Q: The target is an MmcQ/YjbR family DNA-binding protein from Lacticaseibacillus: MTRDDFIQYCKDHYPAVVDRPFMKFPDYVALRHPDGKWFAVVMNVPAAKMGLLGDGELDIVDLKCDPELNSILQAQPNFRPGYHMNKAHWLTALLPAFKSAEELGELIDGSYEATR

The starting binder is an antibody Fv: VH: DVQLQESGPSLVKPSQTLSLTCSVTGDSEKVKSASWIRKFPGNRLEYMGYVLYHGTAYYNPSLKSRISITRDTSKNQYYLDLNSVTTEDTATYYCANGGGTYWGQGTLVTVSA VL: DIVLTQSPATLSVTPGNSVSLSCRASQSILMFLHWYQQKSHESPRLLIKYAIVRESGIPSRFSGSGSGTDFTLSINSVETEDFGMYFCQQSHMKRRTFGGGTKLEIK

Co-folded model of the target and the binder:
Amino acid sequence: MTRDDFIQYCKDHYPAVVDRPFMKFPDYVALRHPDGKWFAVVMNVPAAKMGLLGDGELDIVDLKCDPELNSILQAQPNFRPGYHMNKAHWLTALLPAFKSAEELGELIDGSYEATR
Amino acid sequence: DVQLQESGPSLVKPSQTLSLTCSVTGDSEKVKSASWIRKFPGNRLEYMGYVLYHGTAYYNPSLKSRISITRDTSKNQYYLDLNSVTTEDTATYYCANGGGTYWGQGTLVTVSA
Amino acid sequence: DIVLTQSPATLSVTPGNSVSLSCRASQSILMFLHWYQQKSHESPRLLIKYAIVRESGIPSRFSGSGSGTDFTLSINSVETEDFGMYFCQQSHMKRRTFGGGTKLEIK
């Protein structure tokens, strides 16, 4: 799945605002509640930053995650500790590893609820 | 502490709409989403659907044409409507929070002529 | 749709012995599998969430393992209060389904 697929899913299923709040990283996207709290941060990053071989880049998303579930999922191959975020409360998903945003649906729901 | 309580009719005629209410009392801020689950005779559980705090609902595909799950945030209530019932809809109906931590006691609904 | 197959349908055990209950998913559900206990005339009780996380207040003799498609609930040293129905439930893809259940009964 691409970053655009993820962003569109969130716009279709949540009251969500698309924002670009990072002056140093103009391509990063924050998905936020209408009241301003962020529930997802979407980035395109070098594969090496995710511990992958090769010279390419990949789309990732950071989601807020309950610490118990976060520690479990960080041990799974398609997840990483939250990139540029508090790693006890945020989780990175490698978007190319998922066919659709629905595969992350439970995690998106959790992040949206936790950032309310 | 949180309490969930199902209420509604115990007997419904075939082809009618079954309407149930889930009332949340106590520390209601801990219930941000609600689910409806039913138990058939023979101990089979069916997840009917759930509604998130912002009002979006997700339904079991087998029920999608005749189910509606809604909420009223001002009353701390969640609602199940099941249209066009048959005797096969006879079951004990439960409401629960989305995480399954808190459950109502269940209410038996019989569909009979 | 995601189908959960529980086996065995019935499991007879002498108290004090250990058992394992199986739940198999028709496709990968990652870690989004949950275990419930339901005793006669009671509401379901959450035991294990996310395949391996024991819910608060659940005795340590209950444990969960697995990921992807194959999941196990283990009960070490079964007690008489443990007899009843056990259900797995998945929440992957915002599609929530129950398995058919395993009846745990006294041998």

Where do they meet?

A: At a largely helical site, where an acidic stretch from Glu102 to Glu113 lies between hydrophobic patches around Ile72 and Tyr14. Binder residues carry HC or LC, for heavy or light chain, and are numbered sequentially along each; unprefixed residues are the target's. All structures and outcomes are computed rather than measured, with binding judged by how a structure predictor scores each interface.

Q: What do LC L30I, S91V and K94R do together?

A: LC Leu30 grazes Phe98 and Glu103, and LC Ser91 grazes Glu106. LC Lys94 hydrogen-bonds to Tyr9 and Tyr14, rests on Gly105 and forms a salt bridge with Asp109. The candidate is predicted to strengthen binding and becomes the incumbent, the design that further changes build on.

LC Arg94 keeps the lysine's partners, LC Ile30 meets Gln76 and Phe79, and Glu106 gains packing from LC Val91 and a hydrogen bond from LC Tyr50. Closer packing may explain the gain, but no single change can be credited.

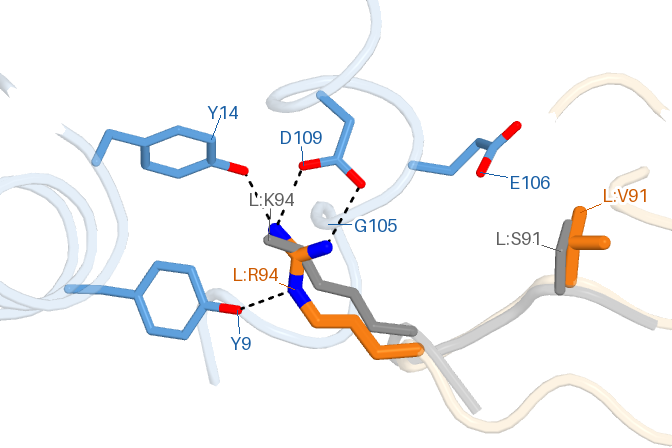
LC K94R and S91V near Tyr9, Tyr14, Glu106 and Asp109, with old side chains gray, new ones orange and target residues blue. Here and below, any dashes link polar atoms that lie close in one sampled model; the text follows the consensus of the predictions, so the two can differ.

Q: How about HC K32Y and Y58L with LC R95H?

A: HC Lys32 lies against Glu113 near the like-charged Arg116, HC Tyr58 contacts His13, and LC Arg95 brushes Glu102. The set is computed to be highly unfavorable. The binder cannot be placed reliably, so contacts offer no explanation.

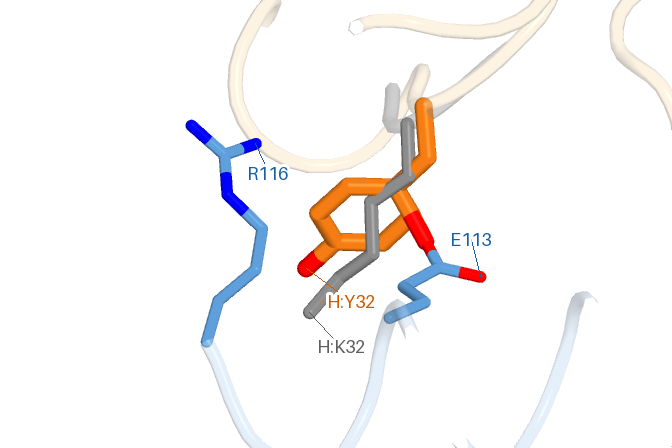
HC K32Y beside Glu113 and Arg116.

Q: And LC R94Y alone?

A: The arginine links Tyr9, Tyr14, Gly105 and Asp109. Replacing it is predicted to weaken binding greatly. Tyrosine touches Tyr9 and Glu102 but loses the hydrogen bonds and salt bridge, which a new bond from HC Tyr50 to Asp109 apparently cannot offset.

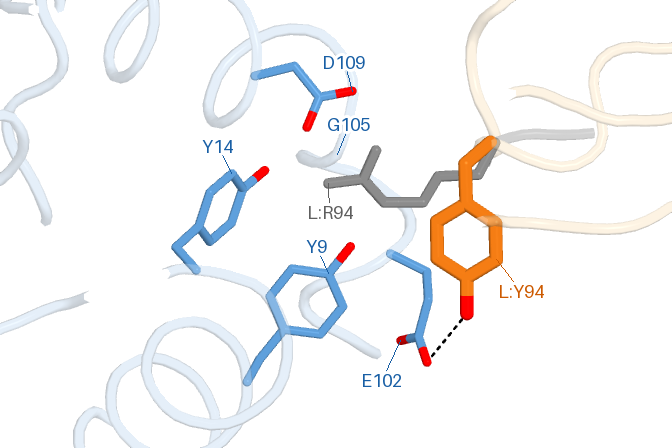
LC R94Y among Tyr9, Tyr14, Glu102 and Asp109.

Q: What happens with LC I30R, I52V and R94G?

A: LC Ile30 sits on Gln76 and Phe79, LC Ile52 on Ile72, and LC Arg94 in its polar network. This candidate is far inferior by the score, and its placement is uncertain. Losing the arginine is a plausible cause, though the other changes may contribute.

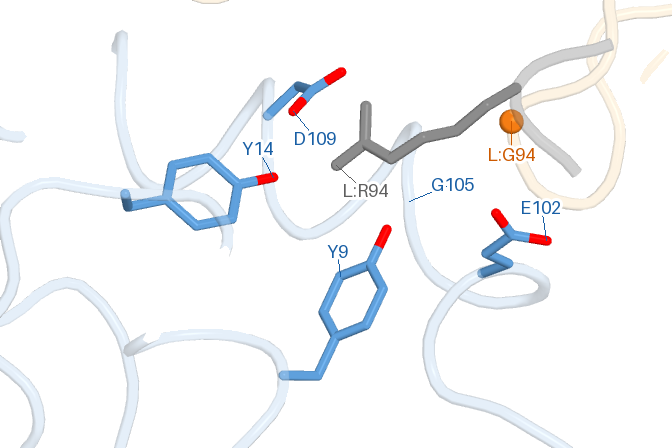
LC R94G overlaid on the incumbent's pose, near Tyr9, Tyr14 and Asp109.

Q: What does LC Y50G do?

A: The tyrosine leans on Leu69 and hydrogen-bonds to Glu106. Its removal is computed to be strongly unfavorable. Glycine only skims Ile72, suggesting that the ring's packing, the hydroxyl's bond or both matter here.

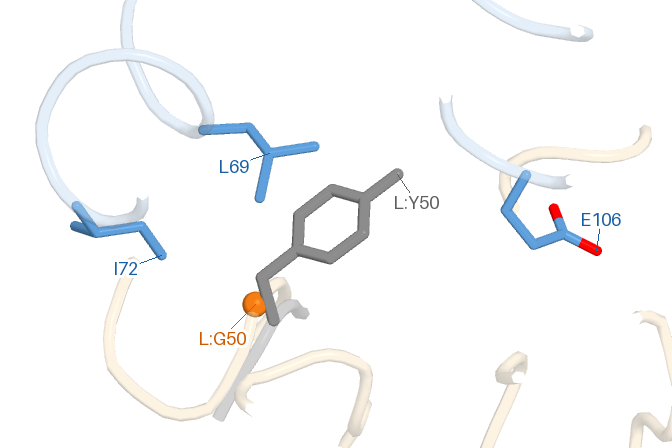
LC Y50G with Leu69, Ile72 and Glu106.

Q: Suppose HC K32Y and S33N join LC R94A?

A: HC Lys32 contacts Glu113, HC Ser33 just reaches it, and LC Arg94 bonds to Asp109, Tyr9 and Tyr14. Binding is predicted to weaken sharply, and no dependable arrangement emerges. Alanine cannot make the arginine's bonds, but its share of the loss is unknown.

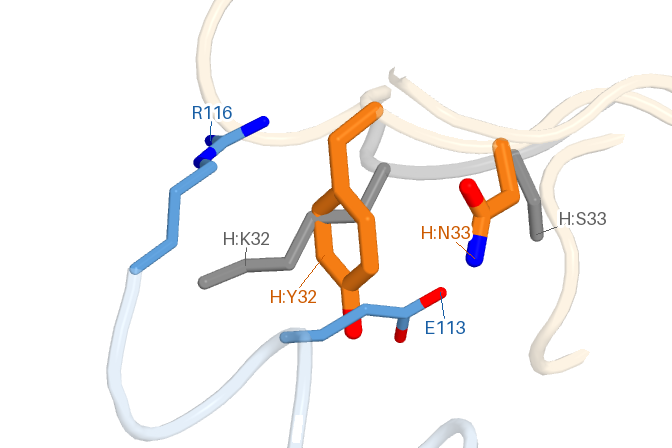
HC K32Y and S33N overlaid on the incumbent's pose, near Glu113 and Arg116.

Q: What about LC Y50L with R94Y?

A: LC Tyr50 engages Leu69 and Glu106, while LC Arg94 pairs with Asp109. The candidate is much inferior by the score. Its geometry is unreliable, but leucine lacks a hydroxyl and tyrosine a positive charge, so both acidic partners probably lose bonds.

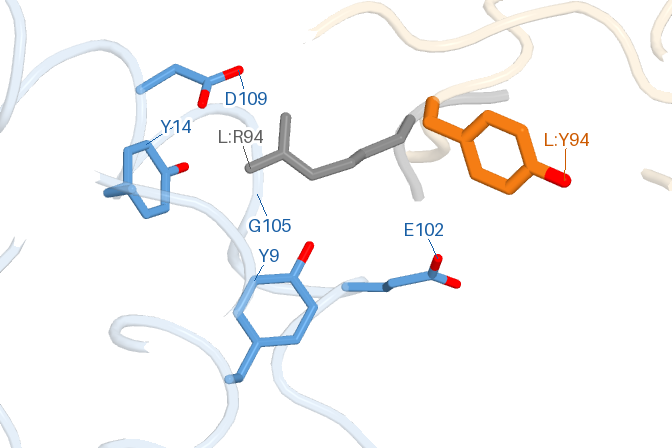
LC R94Y overlaid on the incumbent's pose, near Tyr9, Tyr14 and Asp109.

Q: How do HC K32N and LC I52Y fare?

A: HC Lys32 rests on Glu113 close to Arg116, and LC Ile52 touches Ile72. The pair is computed to be very unfavorable. Yet HC Asn32 keeps Glu113 and hydrogen-bonds to Arg116, and LC Tyr52 still meets Ile72. LC Val53 loses its contact with Ile72, perhaps crowded by the ring, but the contacts hardly explain so large a drop.

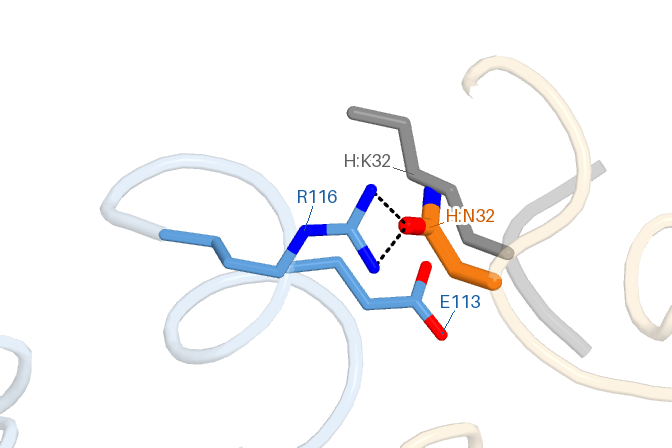
HC K32N beside Glu113 and Arg116.

Q: And HC Y50F with LC I30V?

A: HC Tyr50 grazes Asp109, and LC Ile30 covers Gln76 and Phe79. The candidate is about level by the score, so the incumbent stays. Phenylalanine still grazes Asp109, while valine keeps Gln76 without Phe79. Neither the hydroxyl nor the extra methyl seems essential.

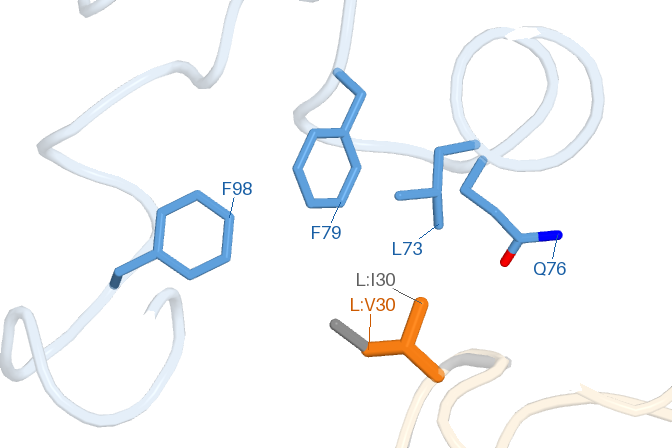
LC I30V with Leu73, Gln76, Phe79 and Phe98.

Q: What comes of HC S33I?

A: The serine makes only glancing contact with Glu113. The change is predicted to weaken binding severely. Isoleucine adds packing against Asp109 and Glu113, and HC Leu52 reaches Tyr14, so more contact need not help. Possibly the nonpolar branch shields these carboxylates from water without offering a hydrogen bond.

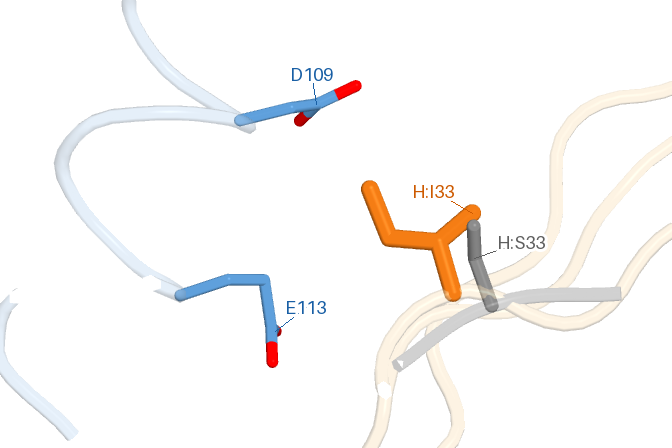
HC S33I beside Asp109 and Glu113.

Q: What about LC R94F?

A: This replaces the side chain bonded to Tyr9, Tyr14 and Asp109. It is computed to be highly unfavorable, with no trustworthy model of the complex. A likely reason is that phenylalanine supplies bulk without charge or hydrogen-bond donors.

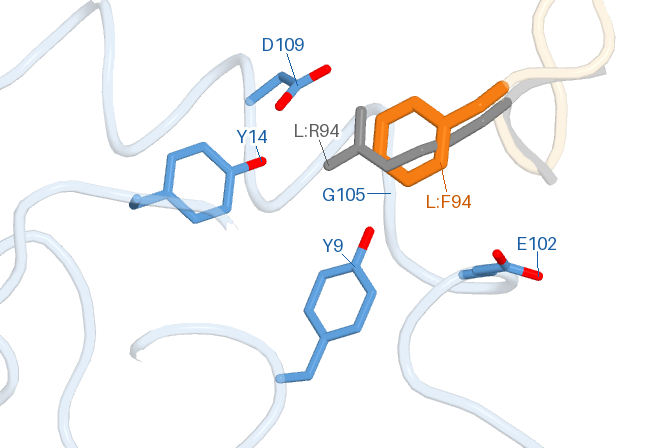
LC R94F with Tyr9, Tyr14 and Asp109.

Q: And LC H92F?

A: The histidine lies against Glu103. This candidate is superior by the score and becomes the incumbent. Phenylalanine keeps that contact, while LC Phe32 gains Leu73, LC Tyr50 settles against Glu106, and LC Arg94 adds a backbone hydrogen bond to Glu102. HC His54 loses Tyr112. The larger ring may help by seating the neighboring light-chain loops.

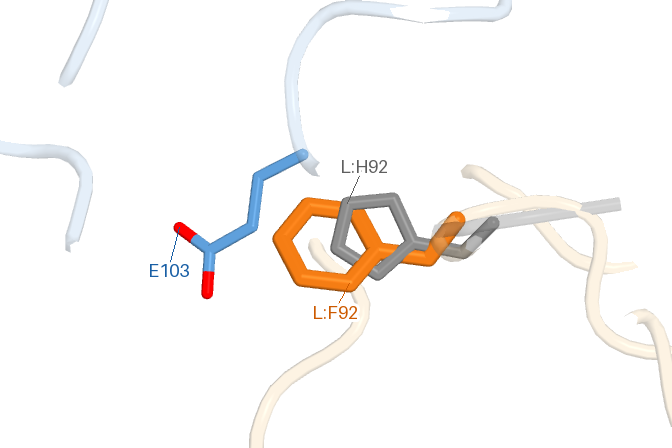
LC H92F beside Glu103.

Q: What does LC R94G do by itself?

A: The arginine now engages Glu102 as well as Tyr9, Tyr14, Gly105 and Asp109. The change is predicted to weaken binding greatly. Glycine holds no lasting contact, and heavy-chain contacts shift, with HC Tyr58 losing a hydrogen bond to His13. This points to the arginine as an anchor.

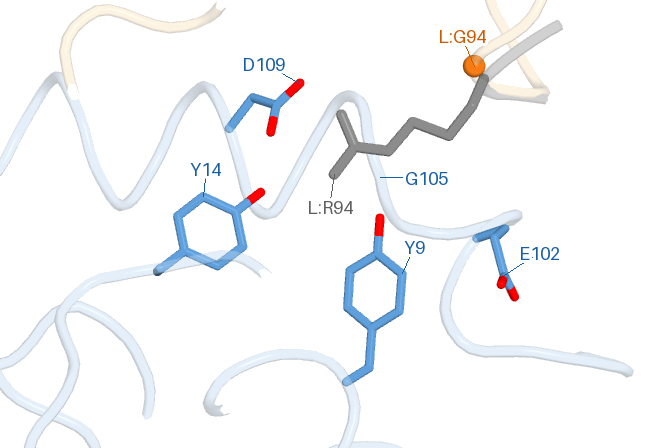
LC R94G among Tyr9, Tyr14, Glu102 and Asp109.

Q: How does HC L52M compare?

A: The leucine rests on Asp109. The swap is computed to be roughly neutral and is not kept. Methionine touches Glu113 too, but seems to do much the same job as the similarly sized leucine.

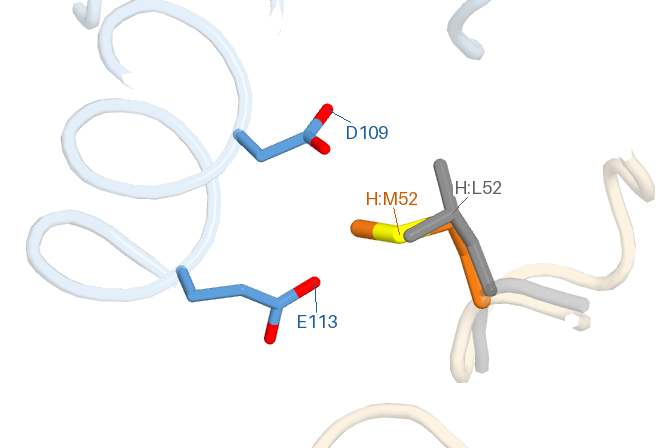
HC L52M beside Asp109 and Glu113.

Q: What of HC H54F with LC R95H?

A: HC His54 hydrogen-bonds to the backbone of His13 and sits against Tyr14 and Pro15; LC Arg95 brushes Glu102. The pair is computed to be favorable and is carried forward.

HC Phe54 gives up the hydrogen bond but contacts Tyr14, Pro15 and Tyr112, while LC His95 stays peripheral. A nonpolar ring probably suits this cluster of rings, although neither change is isolated.

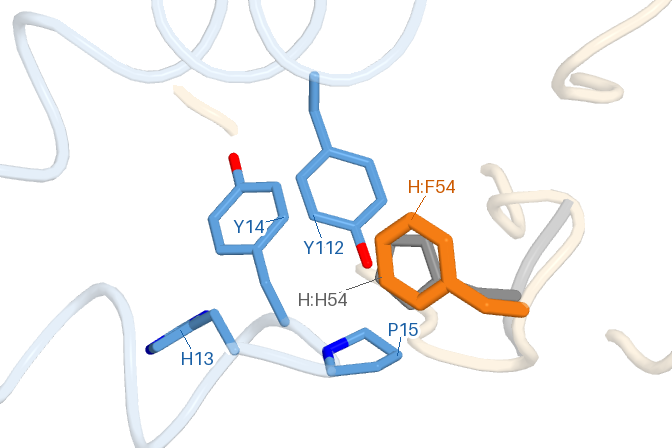
HC H54F with His13, Tyr14, Pro15 and Tyr112.

Q: And HC Y53D with LC M31L and V53I?

A: HC Tyr53 leans on Arg116, LC Met31 spans Ile72, Leu73 and Gln76, and LC Val53 touches Glu68. The candidate is predicted to strengthen binding and takes over as incumbent.

HC Asp53 forms a salt bridge with Arg116, LC Leu31 keeps the methionine's partners, and LC Ile53 reaches both Glu68 and Ile72. Elsewhere, HC Thr56 gains His13 and LC Ile30 gains Asn78. Charge pairing and fuller hydrophobic packing may both contribute.

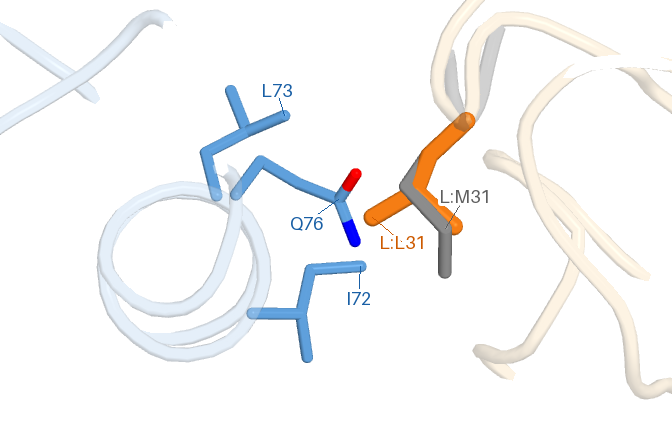
LC M31L with Ile72, Leu73 and Gln76.

Q: Which design comes out best overall?

A: That candidate, which is far superior to the start by the score and has a confidently predicted interface. It carries HC Y53D and H54F with LC L30I, M31L, V53I, S91V, H92F, K94R and R95H.

Its sequence is: VH: DVQLQESGPSLVKPSQTLSLTCSVTGDSEKVKSASWIRKFPGNRLEYMGYVLDFGTAYYNPSLKSRISITRDTSKNQYYLDLNSVTTEDTATYYCANGGGTYWGQGTLVTVSA VL: DIVLTQSPATLSVTPGNSVSLSCRASQSIILFLHWYQQKSHESPRLLIKYAIIRESGIPSRFSGSGSGTDFTLSINSVETEDFGMYFCQQVFMRHRTFGGGTKLEIK

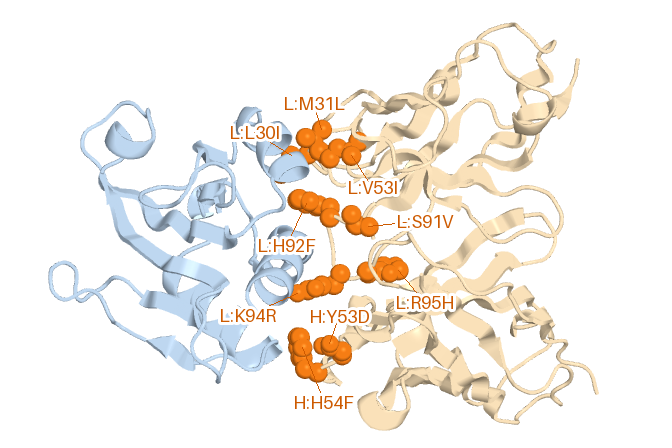
The whole final complex, with the target pale blue, the binder pale orange and side chains that differ from the start as orange spheres.

Q: So what does this target want from a binder?

A: The predictions favor a long, positive hydrogen-bond donor at LC 94, reaching Asp109, Tyr9 and Tyr14. They also favor tyrosine at LC 50, which shares Glu106 with the salt-bridging LC Arg96, and phenylalanine at LC 92. On the less certain evidence of combined changes, they favor aliphatic side chains at LC 30, 31 and 53 along the surface from Glu68 to Phe79, a nonpolar ring at HC 54, and an acid at HC 53 facing Arg116.

They argue against aromatics or glycine at LC 94, glycine at LC 50, and isoleucine in place of the small, polar HC Ser33. Every candidate replacing HC Lys32 also scores far worse, though always alongside other changes.